# Fitting a minibinder to ACR

How can a small protein cover exposed aromatic rings while also satisfying the polar groups beside them? That is the problem at this site on ACR, from Bacillota, where a phenylalanine-rich helix lies near a strand and loops that offer hydrogen bonds. The binder is a 79-residue minibinder that faces them with a helix and a sheet. All structures and outcomes here are model predictions, not experimental results.

Target sequence: MKKKIACAGRILWDSVETANSFFKRFKGLMGRRSLLESEGMLITCCNQVHTFNMRFTIDVIYLSKQMRVVRVDTLPPNRIGPFVKNAVSVLEVAAGTSALNGIKLGDELALI

Starting binder: DEEEFKEVMEKVAKAVAKDLLGPDVLKSTGKAEMHGGNSLTYTFTYDGKEYVAEYEEDGSLKVFEKSNPDAILHEVKFR

The predicted pose of the binder on its target:
Amino acid sequence: MKKKIACAGRILWDSVETANSFFKRFKGLMGRRSLLESEGMLITCCNQVHTFNMRFTIDVIYLSKQMRVVRVDTLPPNRIGPFVKNAVSVLEVAAGTSALNGIKLGDELALI
Amino acid sequence: DEEEFKEVMEKVAKAVAKDLLGPDVLKSTGKAEMHGGNSLTYTFTYDGKEYVAEYEEDGSLKVFEKSNPDAILHEVKFR
Repeated sequence: MKKKIACAGRILWDSVETANSFFKRFKGLMGRRSLLESEGMLITCCNQVHTFNMRFTIDVIYLSKQMRVVRVDTLPPNRIGPFVKNAVSVLEVAAGTSALNGIKLGDELALI
Repeated sequence: DEEEFKEVMEKVAKAVAKDLLGPDVLKSTGKAEMHGGNSLTYTFTYDGKEYVAEYEEDGSLKVFEKSNPDAILHEVKFR
């Protein structure tokens, strides 16, 4: 079931999948050709990511337990991202859409 | 598919091991295995010691020496 990510009452991504199992978390976005600007994947229990065998660049938004943005990266394919100690989940979205949606450190996101 | 997961597990394990053990680990060889459909391991030899990187259902990625699995050298929540 796809969900939405909102900030300050505005929907920013409206087609977000949740990765909450071994296969979903490890697979992530592997095998896909791209993401639409409204698409994303929220990966739970996660504070470091990879992009090995991915086909496109993504924005990676690291979230605290309160769903606050603690770090934002843009990762091309075939990379390993940083260990982000204070993150408990990660939102992966189309490259550039974090900037388009005005994401800043400390923003509190909501999953709806 | 299982073969792609094993390939990626090797790449991930080497990237993590490089930060832990040093860059020469990228030249090592090892074996990736998928266990019961809920964990992945990469076993490799470096500097005369055998190491295991293990990714499990709870999202943990752990690195340890095979001879001393209770002494975890590295652990993160990973995907």

Mutations are always in the binder. Each variant is made from, and compared with, the best design so far, called the parent sequence.

## 1. M9F/K77H

Binder Met9 grazes target Phe26, while Lys77 lies against target Cys46 and pairs its backbone with Asn47 and Gln48. Is the target expected to be bound less tightly after M9F/K77H?

Prediction: No, about equally tightly, so the parent sequence stays. Phe9 rests against Phe26, and His77 adds contact with target Cys45. The backbone pairing survives, which may explain why the swap at 77 is tolerated.

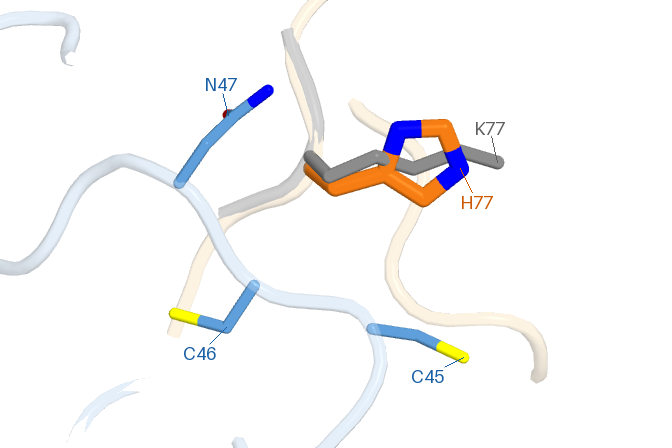
K77H beside target Cys45, Cys46 and Asn47, with the old side chain gray, the new one orange and target residues blue. These views use one predicted model apiece and draw its polar contacts as dashes; the text goes by what most predictions agree on, which may be fewer bonds.

## 2. M9F/V76S

Binder Met9, on the first helix, only brushes target Phe26, and Val76, on the last strand, contacts target Phe83. Does M9F/V76S impair modelled binding?

Prediction: No, it improves binding, and both mutations are carried forward. Phe9 again meets Phe26. Ser76 keeps Phe83 and hydrogen-bonds to target Gln48, as binder His74 now does too. Since M9F brought no gain in variant 1, the small hydroxyl suiting this polar edge is the likelier explanation, though it is not tested alone.

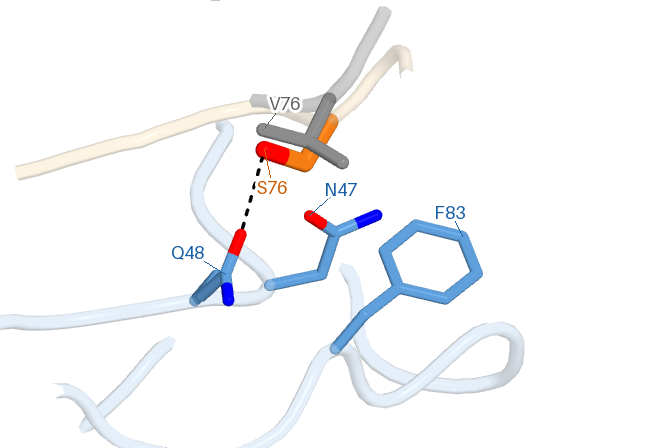
V76S with target Asn47, Gln48 and Phe83.

## 3. E4D/K11D

Binder Glu4 and Lys11 both hydrogen-bond from the helix to target Asn53, and Lys11 also touches Phe52. Would E4D/K11D be preferred over the parent sequence for engaging the target?

Prediction: No, the parent sequence binds better and is kept. Asp11 retains Phe52, but neither short aspartate reaches Asn53. The lost bonds need not be the cause: aspartate also favors helices poorly, and the charge at 11 is reversed.

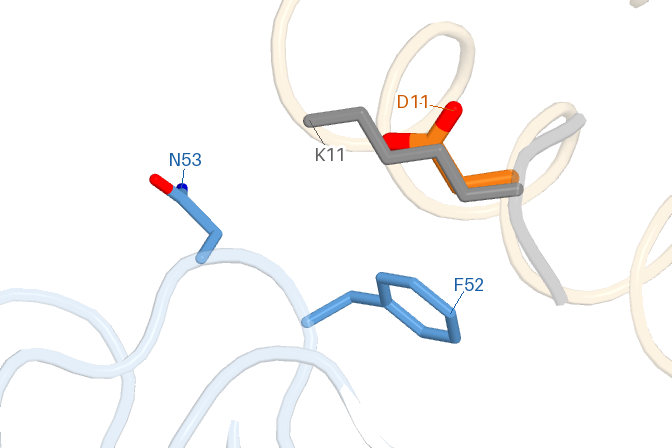
K11D with target Phe52 and Asn53.

## 4. E56Q/E75H

Binder Glu56 and Glu75 sit on strands, just skimming target Phe22 and Phe83 respectively. Will the modelled grip on the target loosen after E56Q/E75H?

Prediction: No, it is about as tight, and the parent sequence remains. The new side chains stay just as peripheral, so these negative charges appear to matter little.

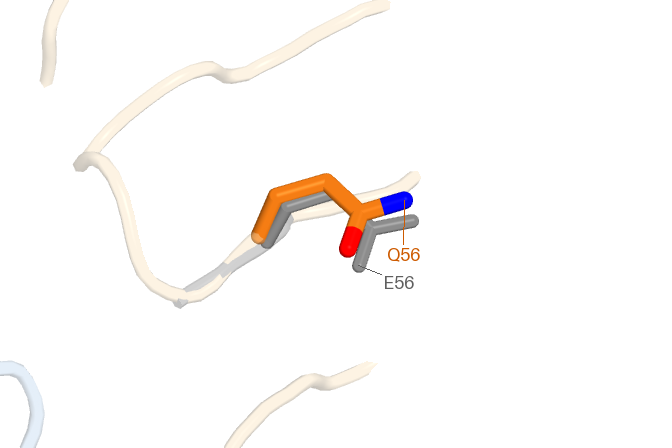
E56Q, with no target residue near enough to be drawn.

## 5. V16I/M34L

Binder Val16, on the helix, scarcely reaches target Ile80, while Met34, on the first strand, lies against target Phe22. Does V16I/M34L impair predicted binding?

Prediction: No, binding improves, and this becomes the parent sequence. Ile16 settles against Ile80, Leu34 keeps Phe22, and binder Phe78 gains a backbone hydrogen bond to target Arg25. Isoleucine's extra carbon plausibly closes a nonpolar gap, and leucine is less flexible than methionine, but their contributions cannot be separated.

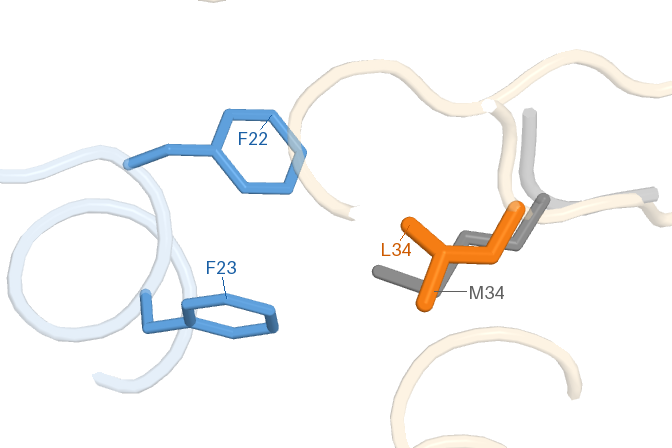
M34L with target Phe22 and Phe23.

## 6. F5Y/R79F

Binder Phe5 nestles among target Phe23, Phe26, Lys27 and Met30. The binder's terminal Arg79 contacts target Arg25, Ile43, Cys46 and Val49, hydrogen-bonds with Gln48 and His50, and forms a salt bridge with Glu92. Would F5Y/R79F be favored over the parent sequence?

Prediction: No, the parent sequence binds far better and stays. Tyr5 loses Lys27 and Met30, while Phe79 gives up Ile43, Cys46, the His50 bonds and the salt bridge. A ring cannot supply arginine's charge or hydrogen-bond donors, a likely cause, although the added hydroxyl at 5 may also hurt.

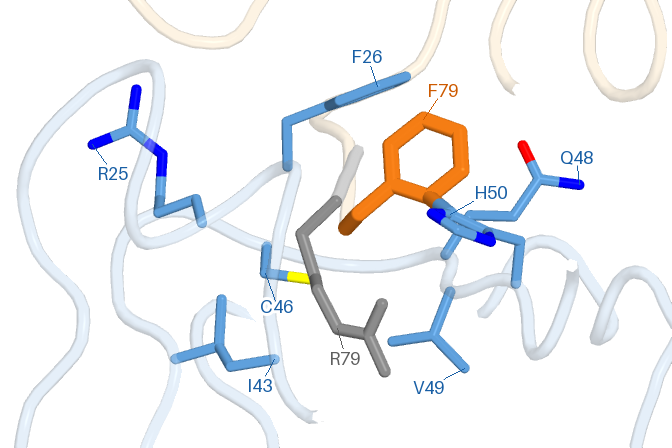
R79F with target Arg25, Phe26, Ile43, Cys46, Gln48, Val49 and His50.

## 7. G37F/E75Q

Binder Gly37, in a loop, is at the fringe of target Phe22 and Phe23, and Glu75 grazes target Phe83. Is the target predicted to be held less tightly after G37F/E75Q?

Prediction: No, about equally tightly, so neither mutation is kept. Phe37 reaches Phe23 and Gln75 remains marginal. An added contact at the rim apparently need not bring a gain.

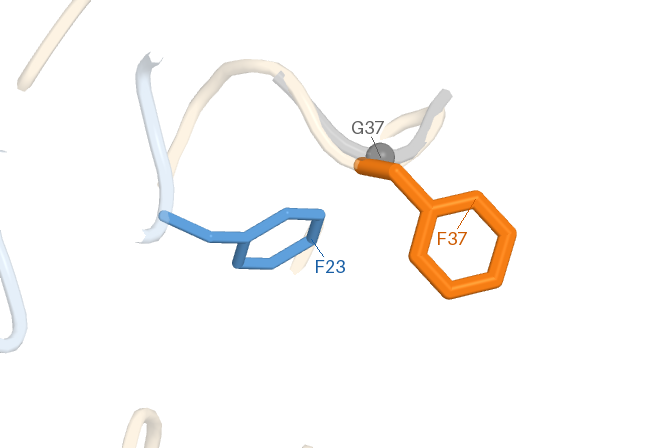
G37F beside target Phe23.

## 8. S76N/R79Y

Binder Ser76 touches target Phe83 and hydrogen-bonds to Gln48, while Arg79 bonds to target Gln48, His50 and Glu92. Does S76N/R79Y impair computed binding?

Prediction: Yes, severely, and the parent sequence stands. Asn76 still reaches Gln48 and Phe83, but Tyr79 finds no stable contact, and binder His74 loses Gln48. The bulky, neutral ring probably cannot replace arginine as the anchor of this strand.

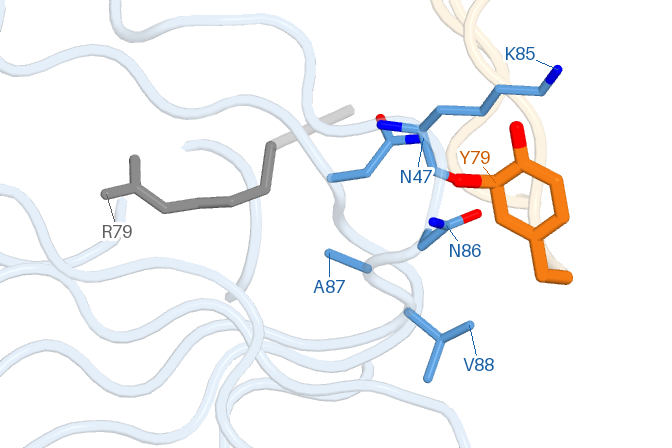
R79Y, with the old binder laid onto the new pose, near target Asn47, Lys85, Asn86, Ala87 and Val88.

## 9. G37L/Y55W

Binder Gly37 skims target Phe22 and Phe23, and Tyr55, on the third strand, rests against target Phe22 and Phe26. Would G37L/Y55W engage the target better than the parent sequence?

Prediction: No, it binds far worse and is dropped. Leu37 reaches Phe23 and Trp55 keeps both of tyrosine's partners, but binder Phe5 loses target Lys27, and Phe78 loses its bond to target Arg25. The larger indole may displace its neighbors, though leucine could also strain the loop.

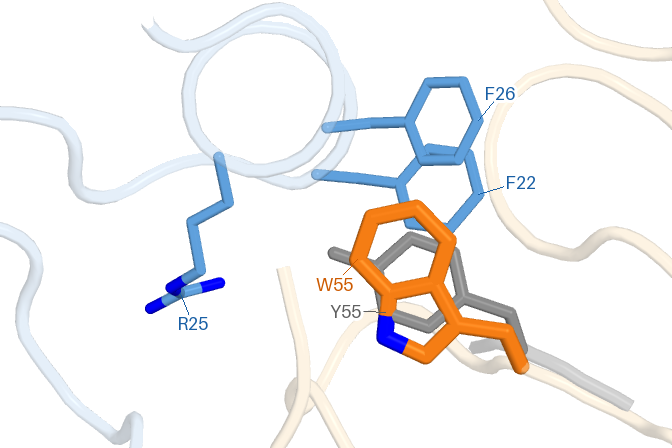
Y55W with target Phe22, Arg25 and Phe26.

## 10. L40K/K77Y

Binder Leu40, on the second strand, covers target Phe22 and Phe26. Lys77 touches target Cys45 and Cys46 and pairs with the Asn47 and Gln48 backbone. Is a weaker hold on the target expected after L40K/K77Y?

Prediction: Yes, much weaker, so the parent sequence is retained. Tyr77 preserves lysine's contacts, whereas Lys40 leaves Phe26 and only brushes Phe22. Putting a charge against this aromatic patch is the more probable problem.

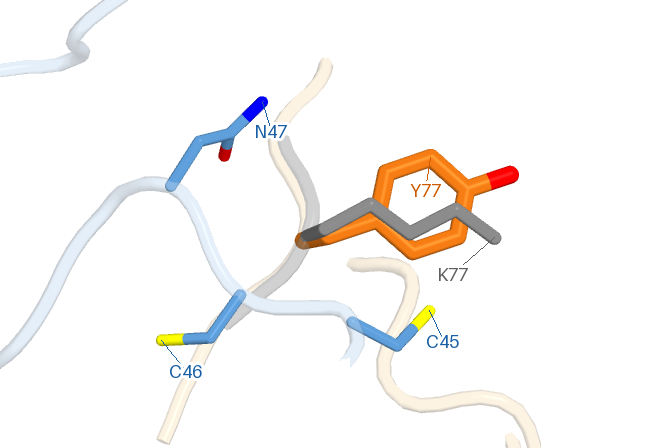
K77Y with target Cys45, Cys46 and Asn47.

## 11. G37L/F78W

Binder Gly37 hardly meets target Phe22 and Phe23. Phe78 sits against target Gln48, Val49, His50 and Ile80, its backbone bonded to Arg25. Does G37L/F78W impair modelled binding?

Prediction: Yes, greatly, and the parent sequence is unchanged. Leu37 touches Phe23, and Trp78 trades the Arg25 bond for one to Gln48. The binder's helix loses contacts, including Val8 with target Met30 and Ala15 with target Phe52, suggesting that tryptophan crowds it. However, G37L is shared with variant 9 and could contribute to both results.

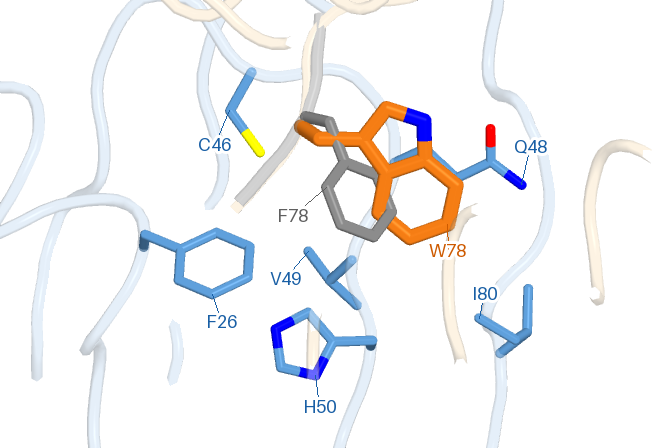
F78W with target Phe26, Cys46, Gln48, Val49, His50 and Ile80.

## 12. N38E/R79E

Binder Asn38 grazes target Phe22, and Arg79 pairs its positive charge with target Glu92. Would N38E/R79E be preferred over the parent sequence?

Prediction: No, the parent sequence binds far better and is kept. Glu38 stays peripheral, while Glu79 loses the bonds to target His50 and brings a negative charge close to Glu92. Repulsion in place of a salt bridge is the likely reason.

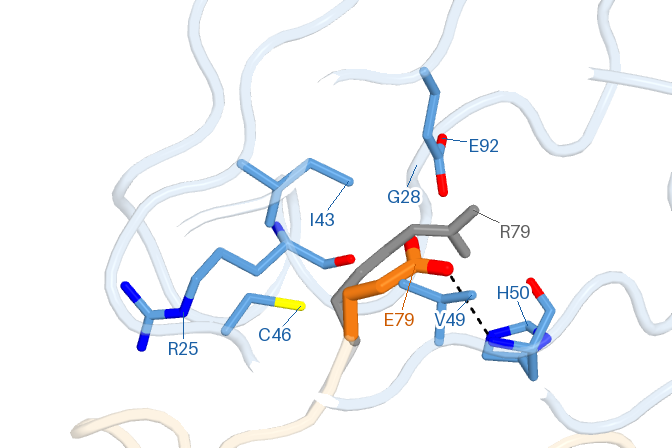
R79E with target Arg25, Gly28, Ile43, Cys46, Val49, His50 and Glu92.

## 13. A15K/Y55F

Binder Ala15 faces target Phe52 and Ile80 from the helix, and Tyr55 contacts target Phe22 and Phe26. Will the target be bound less tightly in the model after A15K/Y55F?

Prediction: Yes, far less tightly, and neither mutation is adopted. Both positions keep their partners, and although binder Phe78 loses its bond to target Arg25, the contacts do not explain so large a drop. Lysine may suit its nonpolar surroundings poorly, or the tyrosine hydroxyl may matter.

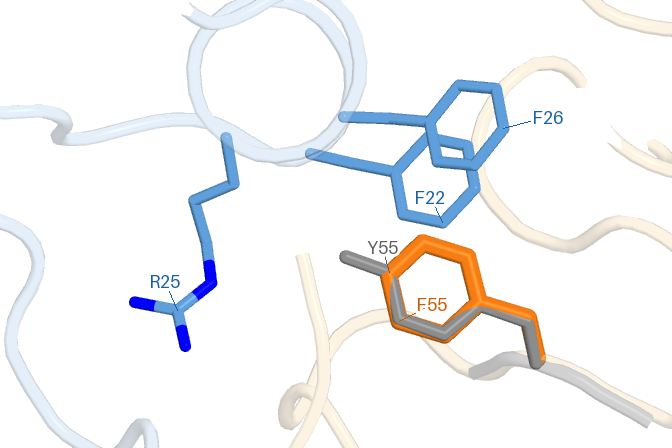
Y55F with target Phe22, Arg25 and Phe26.

## 14. N38Y/L40E

On the binder's second strand, Asn38 brushes target Phe22, while Leu40 lies against both Phe22 and Phe26. Does N38Y/L40E impair predicted binding?

Prediction: Yes, by a wide margin, so the parent sequence stays. Tyr38 remains marginal, and Glu40 only skims the rings. With both charges now tried at 40, the likely requirement is a nonpolar side chain.

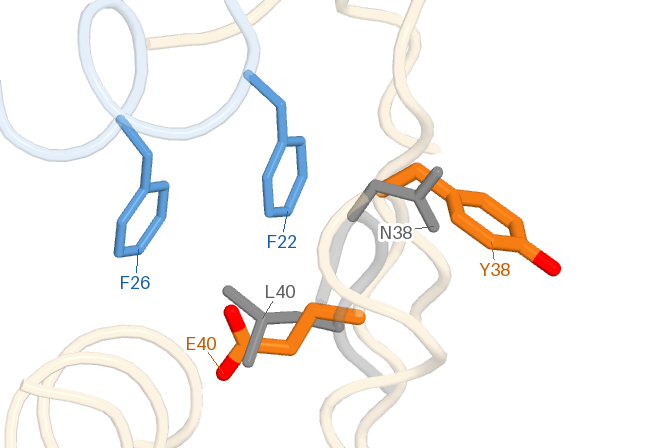
N38Y/L40E with target Phe22 and Phe26.

## 15. E4L/F78L

Binder Glu4 hydrogen-bonds to target Asn53. Phe78 contacts target Gln48, Val49, His50 and Ile80 and bonds to Arg25 through its backbone. Would E4L/F78L be favored over the parent sequence?

Prediction: Yes, it binds better and becomes the parent sequence. Leu78 keeps Gln48, Val49 and His50 but gives up Ile80 and Arg25. Neither Leu4 nor binder Lys11 bonds to Asn53, so those bonds appear dispensable. The contacts do not explain the gain; leucine may fit more easily at 78 or stabilize the helix at 4.

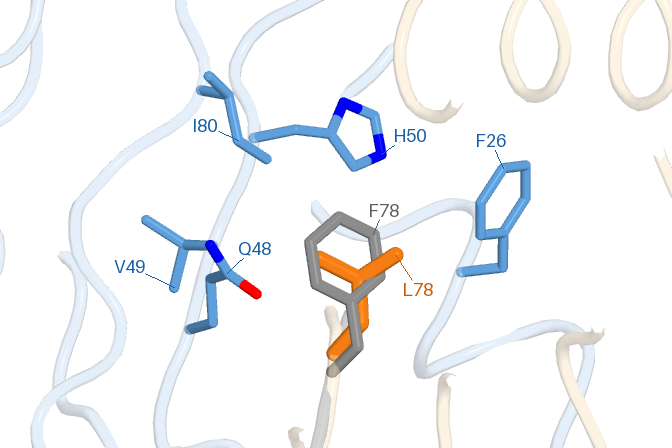
F78L with target Phe26, Gln48, Val49, His50 and Ile80.

## 16. L4A/R79K

Binder Leu4 grazes target Asn53. Arg79 reaches target residues including Gly28 and Cys46 and bonds to His50 and Glu92. Is the target expected to be bound less tightly after L4A/R79K?

Prediction: Yes, less tightly, and the parent sequence is retained. Lys79 keeps the salt bridge but loses Gly28 and Cys46. Ala4 makes no lasting contact, and binder Phe5 loses target Lys27 and Met30. The drop is milder than with other replacements at 79, suggesting that charge matters and arginine's broad tip may add to it, though L4A could share responsibility.

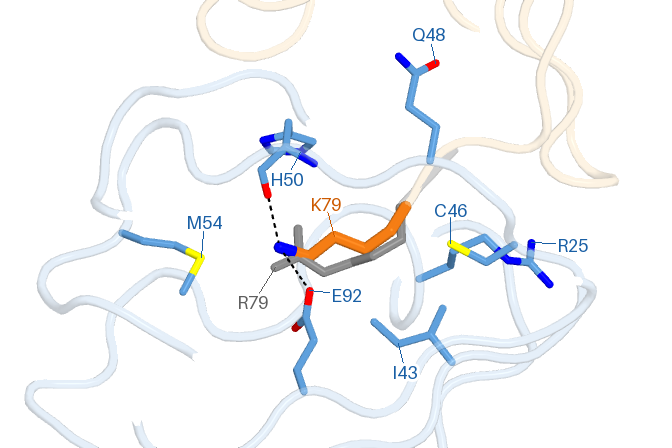
R79K with target Arg25, Ile43, Cys46, Gln48, His50, Met54 and Glu92.

## What does this target want from a binder?

The best design is variant 15, carrying E4L/M9F/V16I/M34L/V76S/F78L. It is predicted to bind far better than the starting binder, with a confidently modelled interface.

Final binder: DEELFKEVFEKVAKAIAKDLLGPDVLKSTGKAELHGGNSLTYTFTYDGKEYVAEYEEDGSLKVFEKSNPDAILHESKLR

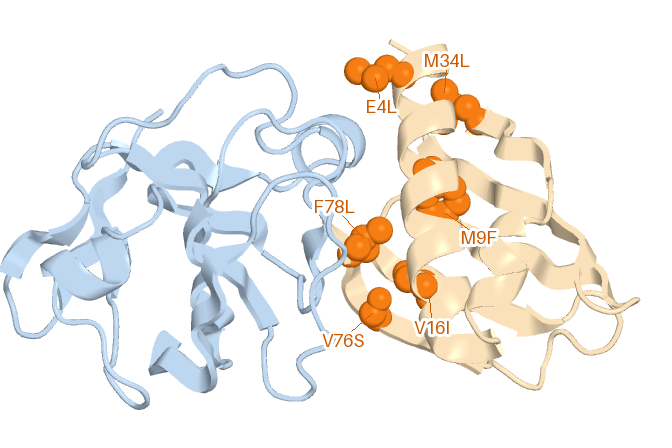
The final complex, with the target pale blue, the binder pale orange and side chains that differ from the start as orange spheres.

The predictions favor a nonpolar cover over target Phe22, Phe23, Phe26 and Met30, supplied by binder Phe5, Val8, Phe9, Leu34, Leu40 and Tyr55. Further along the helix, binder Val12, Ala15 and Ile16 provide compact nonpolar side chains for target Phe52 and Ile80.

They also favor a final strand paired with the target backbone from Asn47 to His50. On the binder, this calls for a small hydrogen-bonding residue at 76, a moderately sized hydrophobe such as leucine at 78, and arginine at 79 to meet target Glu92. Binder positions 56 and 75 appear permissive, and 77 accepts histidine.

Because mutations come in pairs, individual effects remain inferences. With that caution, the predictions argue against charge at binder position 40, rings or acids at 79, tryptophan at 55 or 78, and lysine at 15.